Mutations at an antibody interface with the ascorbate-specific PTS system EIIA component from Cetobacterium

Target sequence: MCSLYNYSILKKNKRADIMKSILKDNIHVLERVEDWKDAVRKSGKILLENQSIEERYIEAAIKNIEKLGNYVVITDNVAMPHARPEDGVNQTALSLLLIKDGVDFLGENVNLVFMLASKDNSSHIEVIRKLSQLVDDEEIVEKMSFAKNKEEILNYL
Starting antibody Fv, heavy-chain and light-chain variable domains: VH: EVQLQQFGAELVKPGASVKISCKASGYAVLLYPIDWVKQSHGKSLEWIGDILLINGTTVYNQKFKGKATLTVDKSSSTAYMELRSLTSEDTAIYYCARLKDFYLDHWGQGTSVTVSS VL: DIVMTQSPSSLSVSAGEKVTMSCKSSQSLFDSDEDENLLAWYQQKPGQPPKLLISGASTRYSGVPDRFTGSGSGTDFTLTISSVQAEDLAVYYCQNAYSKPRTFGAGTKLELK

A model of the two together, with the target as the first chain:
């Protein structure tokens, strides 16, 4: 069954609940991954399984990082792989992968991987604004990095 | 420590173009717009436009359409503004600033552009 | 475009005096979704970039002294400095944060006698 998180669903939710709504079924917790490519694939698999993206979107995100470097590491401990809407996005969505052991992301250690998929260049603006508020809070990022399960992560949102 | 690094001064001839930079660091740079603001000597601040670094989406003040072009380089966390067909009216200090929520909470030191005949 | 009108254009006062300056917008800046008046005040000291002083018409930005108070709603806004200090010598700008273009007022220049 496809779990649809799109811009119109986000508009129906109150602003304070946006992150919980978009992430509640899209959080995965792992002890470890093989490398940064595996981290991107596993964070993307969450969105692939609910049909928010096509497989080529994941590969496009990897190709972008190979070409441009670790620009997707947006703050300490947090990466946000992404590609363009035309690279295979069916609906605007966000996933979170917690990697308890962390992963070397081209020279930076990362525990939190947010896969962002945007249906168009405007549908993700409120999600990006709320995500920025979350990841700029160093205390919350640290707490999420040491969370034991998805329920603890949801409580920090 | 949020930083918006701009470099000093540009002296340019009328009719030329100039491209000035704003390198952002110390925060989740891709997630916040960068706004550009003009201040001519002894005059108020004029909002030029903004750009969201993650995808290069821009909004321009209509007054500056055709004058200013905003771009980004995601890999270096750098925003650019190109000013074309320079005249003496373009002589000003040009600031970049981070838009957080709705407010410009951190500003670069500005780049002084002087258009001399 | 929303027009921002500031008055007076300049003030000359003695240290320790109370200063009040006005900012009026041509349209309401109240955003019902944010439950906030999207109005900012900036301080610009000579030779420096502007600094955010007040957000949301009345919320002091981090590190701003308590002597600075923003008030007002809708189209009428006020910045008050309860006891002016020497370091408050600056131009004060209000800004429409409600819509684009995010227009600024012409500024109020504060000078000390």
């Amino acid at each position: 069954m496809c779990s649809l998180y799109n811009y119109s669903i986000l508009k129906k939710n109150k602003r304070a609940d946006i992150m919980k709504s978009i992430l509640k079924d899209n959080i995965h917790v792992l002890e470890r991954v093989e490398d940064w490519k595996d981290a991107v694939r596993k964070s993307g698999k969450i969105l692939l399984e609910n049909q928010s993206i096509e497989e080529r979107y994941i590969e496009a995100a990897i190709k972008n990082i190979e070409k441009l470097g670790n620009y997707v590491v947006i703050t300490d401990n947090v990466a946000m792989p992404h590609a363009r809407p035309e690279d295979g996005v069916n609906q605007t969505a966000l996933s979170l992968l917690l990697i308890k052991d962390g992963v070397d992301f081209l020279g930076e250690n990362v525990n939190l991987v947010f896969m962002l998929a945007s249906k168009d260049n405007s549908s993700h603006i409120e999600v990006i604004r709320k995500l920025s508020q979350l990841v700029d809070d160093e205390e919350i990022v640290e707490k999420m990095s040491f969370a034991k399960n998805k329920e603890e992560i949801l409580n920090y949102l | 420590e949020v930083q918006l690094q701009q470099f000093g001064a540009e002296l340019v001839k009328p009719g030329a173009s100039v491209k000035i930079s704003c390198k952002a660091s110390g925060y989740a740079v891709l997630l916040y717009p960068i706004d550009w603001v003009k201040q001519s000597h002894g005059k108020s601040l004029e909002w030029i436009g903004d750009i969201l670094l993650i995808n290069g989406t821009t909004v321009y003040n209509q007054k500056f359409k055709g004058k200013a072009t905003l771009t980004v380089d995601k890999s270096s966390s750098t925003a650019y503004m190109e000013l074309r067909s320079l005249t003496s009216e373009d002589t000003a200090i040009y600031y970049c600033a981070r838009l957080k929520d709705f407010y410009l909470d951190h500003w670069g030191q500005g780049t002084s552009v002087t258009v001399s005949s | 475009d929303i027009v921002m009108t500031q008055s007076p254009s300049s003030l000359s006062v003695s240290a320790g005096e109370k200063v009040t300056m006005s900012c009026k917008s041509s349209q309401s800046l109240f955003d019902s979704d944010e439950d906030e008046n999207l109005l900012a005040w900036y301080q610009q000291k000579p030779g420096q970039p502007p600094k955010l002083l007040i957000s949301g018409a009345s919320t002091r930005y981090s590190g701003v002294p308590d002597r600075f108070t923003g008030s007002g709603s809708g189209t009428d806004f006020t910045l008050t400095i309860s006891s002016v200090q020497a370091e408050d010598l600056a131009v004060y700008y209000c800004q429409n944060a409600y819509s684009k273009p995010r227009t600024f007022g012409a500024g109020t220049k504060l000078e000390l006698k």

The target is the EIIA component of a bacterial phosphotransferase system that takes up ascorbate. The structures and the binding outcomes below are all computed, so each statement about binding is a prediction and not a measurement. Binder residues are numbered sequentially along each chain as shown.

The modelled site combines target helices with the loops beside them. At its center, heavy-chain L31 in CDR-H1 packs against target I74, M80, I128, L131 and S132. Its neighbors A28 and L30 also reach I74, and Y32 contacts S132 and D136. In CDR-H2, I54 packs on M80, H82 and I128, while N55 hydrogen-bonds to H124. Heavy-chain D101, in CDR-H3, forms a salt bridge with R129 and a hydrogen bond to Q133. Light-chain E34, in CDR-L1, pairs with R15 and R129 but lies close to the like-charged E126. Framework residues K74 and S75 touch Y71, H82 and L68 at the edge. Each trial below is compared with the running best, which at the outset is the starting design.

Trial 1. The mutations are heavy-chain L52F in CDR-H2 and F102W in CDR-H3. Together they score level with the running best, which stays as it was. L52 only grazes target H124 and I128, whereas F52 packs on I125. F102 makes slight contact with R129, and W102 packs on it more fully. Both changes keep a hydrophobic side chain, which may be why the added contact brings no predicted gain.

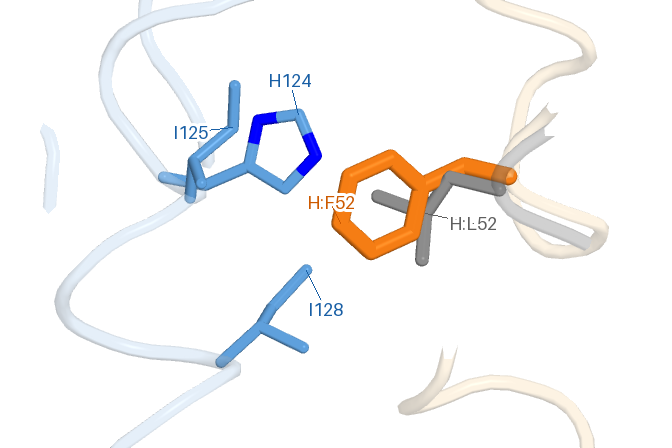
Close-up of heavy-chain L52F, with the old side chain in gray, the new one in orange and target residues H124, I125 and I128 in blue. Only one of the repeated predictions is pictured each time, with dashes for its possible hydrogen bonds; only those that persist from model to model count as bonds in the text.

Trial 2. The mutation is light-chain D35E in CDR-L1. It is expected to bind about as strongly as the running best and is not carried forward. Neither D35 nor E35 holds a steady contact with the target. The negative charge is also kept, so a neutral result is unsurprising.

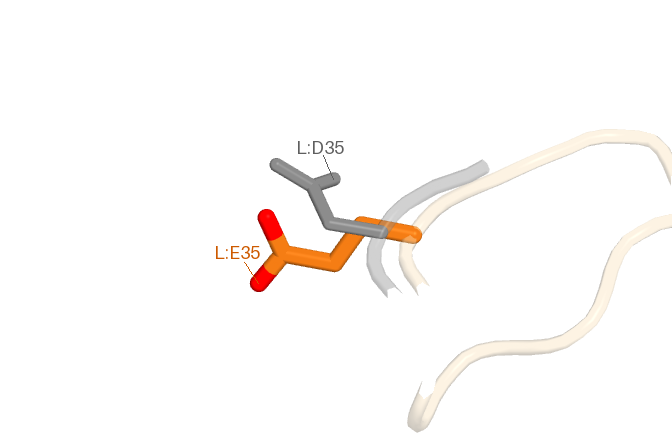
Close-up of light-chain D35E, where no target residue is close enough to be drawn.

Trial 3. The mutation is heavy-chain T57F in CDR-H2. Its score matches that of the running best, which remains unchanged. T57 makes marginal contact with target N121, while F57 packs on both N121 and I125. In the light chain, the backbone of D33 gains a hydrogen bond to K14, and the backbones of E34 and D35 each gain one to Y7. The larger aromatic ring plausibly accounts for the extra packing, but the contacts do not explain why none of this improves the prediction.

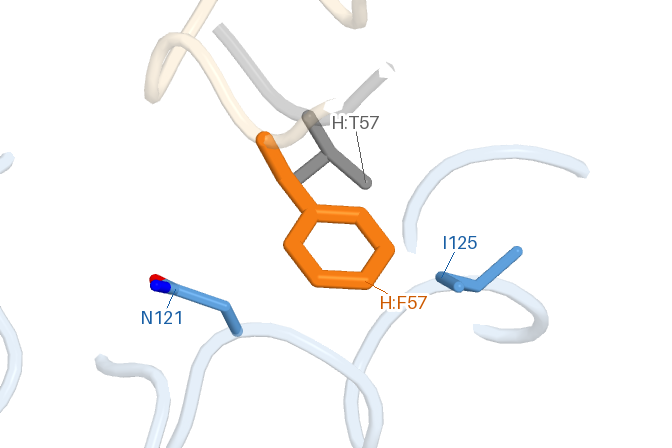
Close-up of heavy-chain T57F, with target residues N121 and I125 drawn.

Trial 4. The mutation is heavy-chain N55L in CDR-H2. It is predicted to bind no more tightly and no more weakly than the running best, so N55 is retained. N55 hydrogen-bonds to target H124; L55 packs on the same residue instead. Nearby, T57 now packs on N121, but I54 no longer packs on I128. A likely reading is that the polar contact lost and the hydrophobic contact gained roughly offset each other.

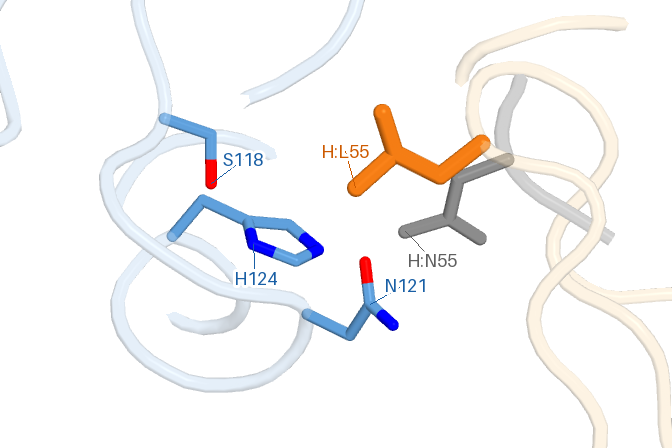
Close-up of heavy-chain N55L, with target residues S118, N121 and H124 drawn.

Trial 5. The mutation is heavy-chain L31I in CDR-H1. It is expected to be a weaker binder than the running best and is set aside. L31 packs on target I74, M80, I128, L131 and S132, but I31 reaches only M80, I128 and S132. I54 also stops packing on I128. There are gains elsewhere: D101 packs on Q133, the light-chain D33 backbone hydrogen-bonds to K14, and light-chain E36 forms a salt bridge with K11. Isoleucine is as hydrophobic as leucine, so the difference probably lies in side-chain shape.

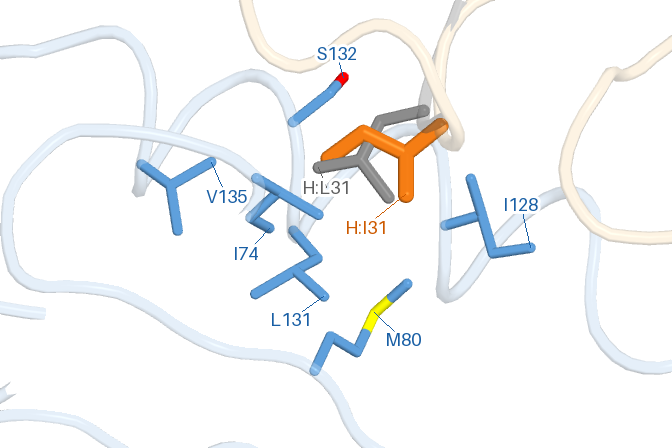
Close-up of heavy-chain L31I, with target residues I74, M80, I128, L131, S132 and V135 drawn.

Trial 6. The mutation is heavy-chain L31F, at the same CDR-H1 position. It scores far below the running best, which keeps L31. Leucine has its full set of contacts with I74, M80, I128, L131 and S132, but the model cannot place F31 with confidence, so no contacts can be read for it. The bulkier aromatic ring may simply be too large for the space that leucine fills.

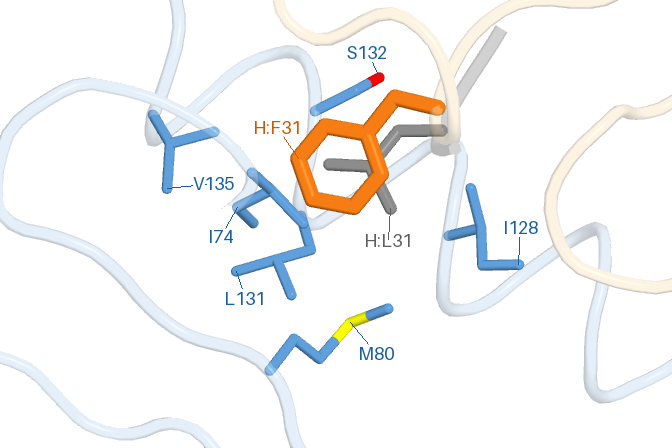
Close-up of heavy-chain L31F, with target residues I74, M80, I128, L131, S132 and V135 drawn.

Trial 7. The mutation is heavy-chain L52D in CDR-H2. It is predicted to bind far more tightly than the running best, and D52 is carried forward. L52 has only slight contact with target H124 and I128. D52 hydrogen-bonds to H124 and packs on it. Around it, I54 and N55 also pack on H124, and the T57 side chain hydrogen-bonds to the backbone of N121, while I54 gives up I128. A plausible reason is that an acidic side chain suits histidine, which is polar and can carry positive charge, better than a hydrophobic one does.

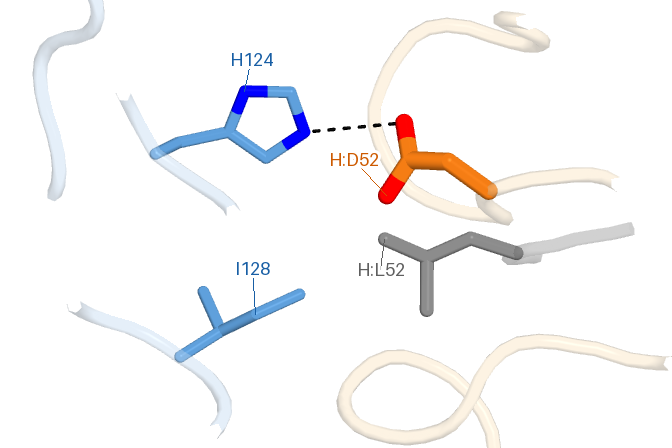
Close-up of heavy-chain L52D, with target residues H124 and I128 drawn.

Trial 8. The mutation is heavy-chain Y32S in CDR-H1, now tested alongside D52. The score is about equal to that of the running best, and Y32 stays. Y32 packs on target S132 and hydrogen-bonds to D136; the much smaller S32 has only a faint contact with S132. Meanwhile K100 gains a hydrogen bond to S132, and D101 packs on Q133. These new contacts may compensate for what the tyrosine gave.

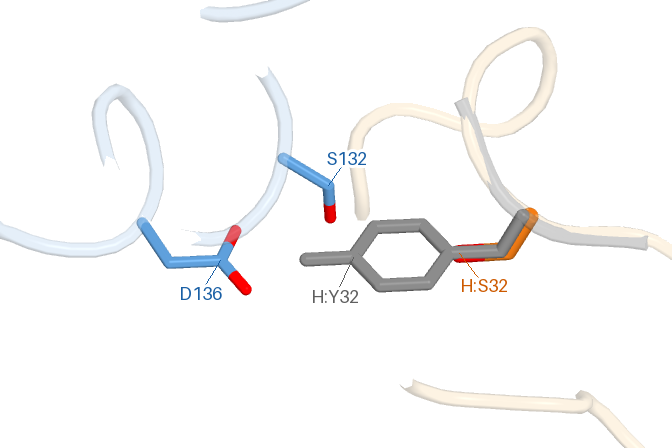
Close-up of heavy-chain Y32S, with target residues S132 and D136 drawn.

Trial 9. The mutations are heavy-chain I54M in CDR-H2 and D101Y in CDR-H3. The pair is expected to be a far weaker binder than the running best and is dropped. I54 packs on target H82 and H124, and M54 keeps both while adding M80. D101 has a salt bridge with R129 and a hydrogen bond to Q133, which Y101 replaces with packing on the same two residues. D52 and N55 also lose their packing on H124, and N55 loses its hydrogen bond there. Losing the negative charge opposite R129 may contribute, but the trial does not separate the two mutations.

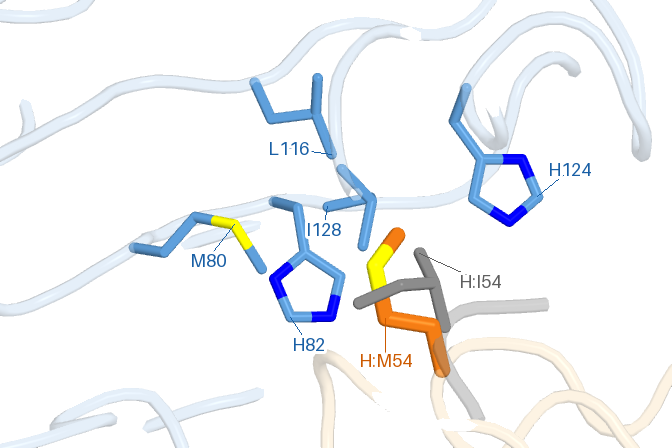
Close-up of heavy-chain I54M, with target residues M80, H82, L116, H124 and I128 drawn.

Trial 10. The mutation is heavy-chain L31G in CDR-H1. It is predicted to bind much more weakly than the running best, so L31 remains. In place of leucine's packing on I74, M80, I128, L131 and S132, G31 has only faint contact with R129 and S132. I54 loses H82, T57 loses its packing on N121, and K100 loses its salt bridge with D136. The A28 backbone does gain a hydrogen bond to D136, and Y32 packs on that residue. Glycine has no side chain with which to fill the hydrophobic site, which probably explains much of the drop.

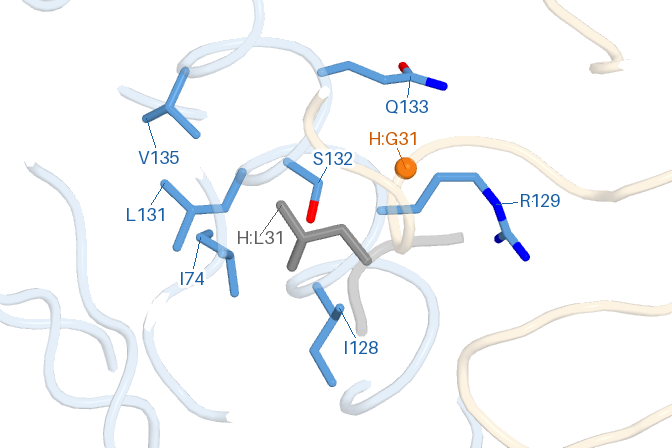
Close-up of heavy-chain L31G, with target residues I74, I128, R129, L131, S132, Q133 and V135 drawn.

Trial 11. The mutation is heavy-chain L31Y, again in CDR-H1. It falls far below the running best and is not kept. Leucine's packing on I74, M80, I128, L131 and S132 has no readable replacement, because the position of Y31 is uncertain in the model. As with phenylalanine, the size of the aromatic side chain is a likely obstacle.

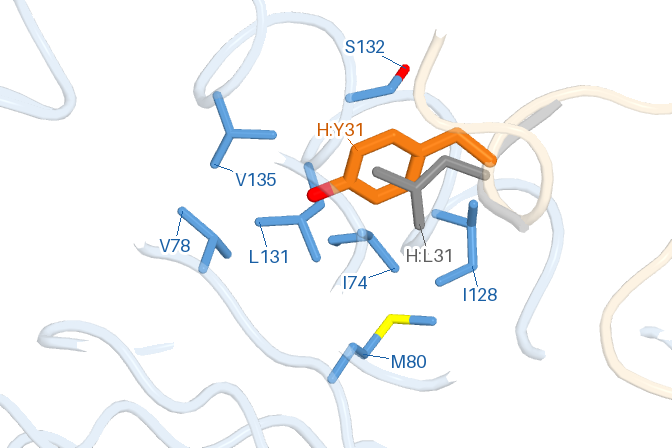
Close-up of heavy-chain L31Y, with target residues I74, V78, M80, I128, L131, S132 and V135 drawn.

Trial 12. The mutations are heavy-chain A28V in CDR-H1 and light-chain E34K in CDR-L1. Binding is predicted to be far weaker than for the running best, which is left unchanged. V28 packs on target I74 just as A28 does. E34 has a salt bridge with R129 and an unfavorable like charge near E126; K34 reverses both, pairing with E126 and sitting close to R129. The charge reversal is the clearer change in contacts, but the mutations were made together, so neither can be given the blame.

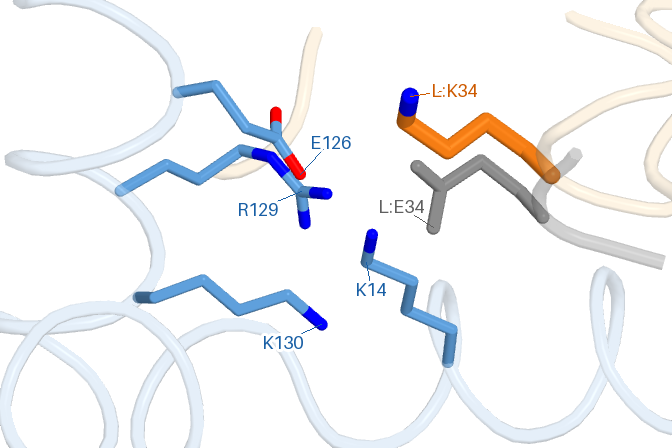
Close-up of light-chain E34K, with target residues K14, E126, R129 and K130 drawn.

Trial 13. The mutations are heavy-chain I54V and N55L, adjacent in CDR-H2. This pair is expected to be a stronger binder than the running best, and V54 and L55 join D52 in the new one. V54 keeps the packing of I54 on target H82 and H124. At position 55, the backbone hydrogen bond to R84 persists. N55 also hydrogen-bonds to H124 and packs on it; L55 gives up that hydrogen bond but packs on P85, N121 and H124. The wider hydrophobic packing may help, although N55L alone was neutral before D52 was present, and the share of each mutation is unknown.

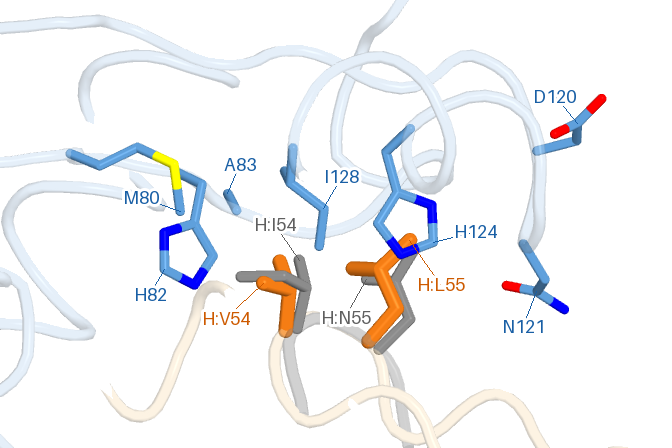
Close-up of heavy-chain N55L and I54V, with target residues M80, H82, A83, D120, N121, H124 and I128 drawn.

Trial 14. The mutation is heavy-chain D101E in CDR-H3. It ranks alongside the running best, and D101 is retained. Both side chains form a salt bridge with target R129 and a hydrogen bond to Q133, with E101 also packing on Q133. Since the negative charge is preserved, a similar prediction makes sense.

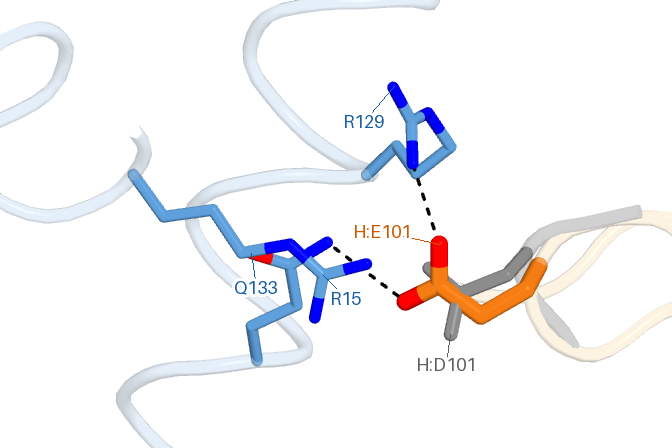
Close-up of heavy-chain D101E, with target residues R15, R129 and Q133 drawn.

Trial 15. The mutation is heavy-chain L31M in CDR-H1. Its predicted binding is essentially that of the running best, so leucine stays in place. M31 packs on the same target residues as L31, namely I74, M80, I128, L131 and S132, and V54 additionally packs on I128. Methionine is hydrophobic and has no ring, which may be why it is tolerated here.

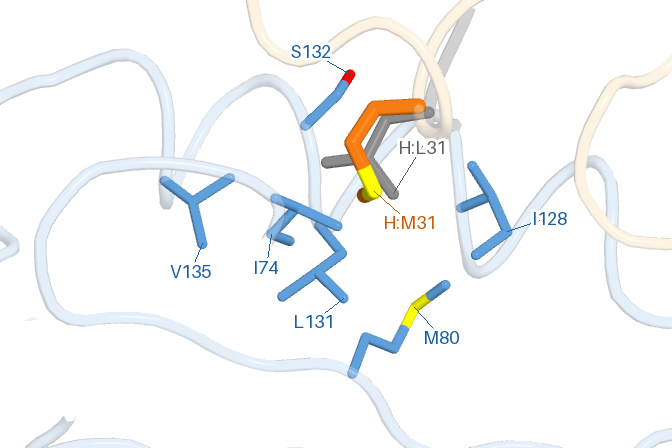
Close-up of heavy-chain L31M, with target residues I74, M80, I128, L131, S132 and V135 drawn.

Trial 16. The mutations are heavy-chain L31H in CDR-H1 and D101N in CDR-H3. Together they score far below the running best and are rejected. H31 keeps the packing on target I74, I128, L131 and S132 but loses M80. N101 keeps the hydrogen bond to Q133 but not the salt bridge with R129, as expected for an uncharged side chain. A polar ring at 31 and a missing charge at 101 could each weaken binding, and the trial cannot tell them apart.

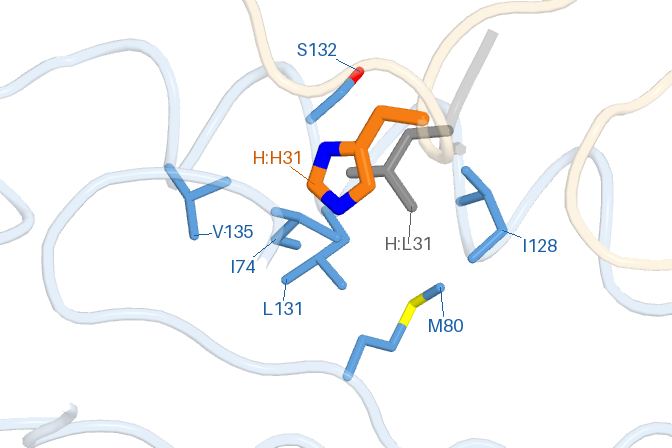
Close-up of heavy-chain L31H, with target residues I74, M80, I128, L131, S132 and V135 drawn.

Trial 17. The mutations are heavy-chain Y32H in CDR-H1 and L55F in CDR-H2. The pair is predicted to bind about as tightly as the running best and is not adopted. H32 retains the packing on target S132 and the hydrogen bond to D136. L55 packs on P85, N121 and H124; F55 adds R84 and S118, and the backbone hydrogen bond to R84 is no longer seen. T57 loses its packing on N121. The larger ring reaches more of the target, but these losses may cancel the benefit.

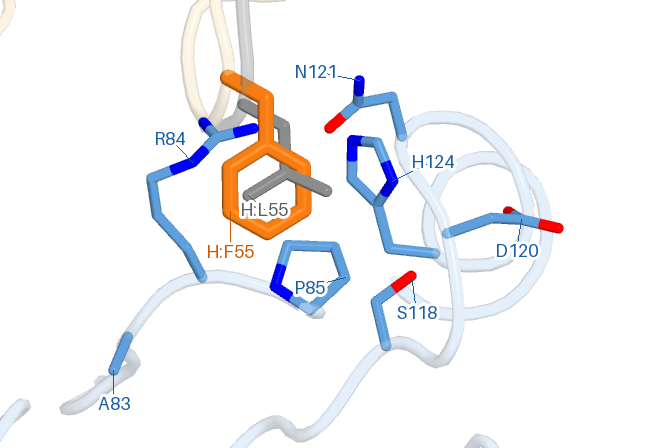
Close-up of heavy-chain L55F, with target residues A83, R84, P85, S118, D120, N121 and H124 drawn.

The overall best design is therefore the one carrying heavy-chain L52D, I54V and N55L. It is predicted to bind far more tightly than the starting design, and its modelled interface is confident.

Final antibody Fv, heavy-chain and light-chain variable domains: VH: EVQLQQFGAELVKPGASVKISCKASGYAVLLYPIDWVKQSHGKSLEWIGDIDLVLGTTVYNQKFKGKATLTVDKSSSTAYMELRSLTSEDTAIYYCARLKDFYLDHWGQGTSVTVSS VL: DIVMTQSPSSLSVSAGEKVTMSCKSSQSLFDSDEDENLLAWYQQKPGQPPKLLISGASTRYSGVPDRFTGSGSGTDFTLTISSVQAEDLAVYYCQNAYSKPRTFGAGTKLELK

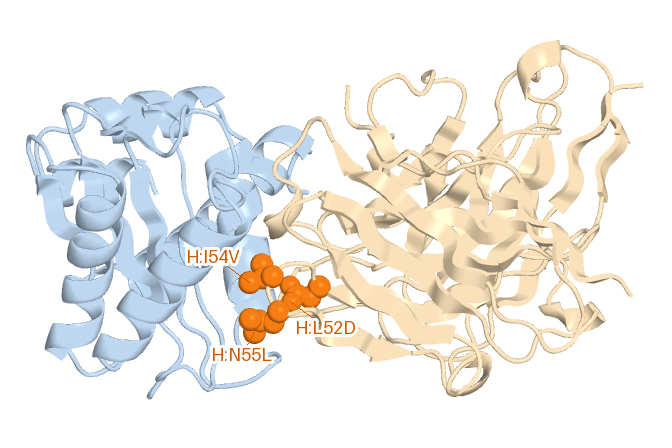
The whole final complex, with the target in pale blue, the binder in pale orange and the side chains that differ from the start shown as orange spheres.

For this target, the predictions favor a medium-sized, unbranched-at-the-base hydrophobic side chain at heavy-chain 31, set among I74, M80, I128, L131 and S132. Leucine and methionine are equivalent there, isoleucine is weaker, and glycine, phenylalanine and tyrosine are much weaker. Histidine is doubtful, having been tried only together with D101N.

The clearest gain comes from an acidic side chain at heavy-chain 52, facing H124; leucine is far weaker there, and phenylalanine, tried with F102W, brought no gain over it. Next to it, valine at 54 and leucine at 55 are favored as a pair with D52 present. Phenylalanine at 55 does equally well alongside Y32H, so a hydrophobic residue that packs near P85, N121 and H124 seems suitable. Methionine at 54 is unresolved, since it was tested only with D101Y.

Heavy-chain 101 is best kept acidic, opposite R129: aspartate and glutamate are interchangeable, while both designs without that charge fare far worse, though each carried a second mutation. Light-chain E34 also merits keeping, with similar doubt, because its replacement by lysine came with A28V. Heavy-chain 32 appears tolerant, as does light-chain 35 toward a change from aspartate to glutamate. The main things to avoid are an aromatic ring or an empty space at heavy-chain 31 and, more tentatively, the loss of negative charge facing R129.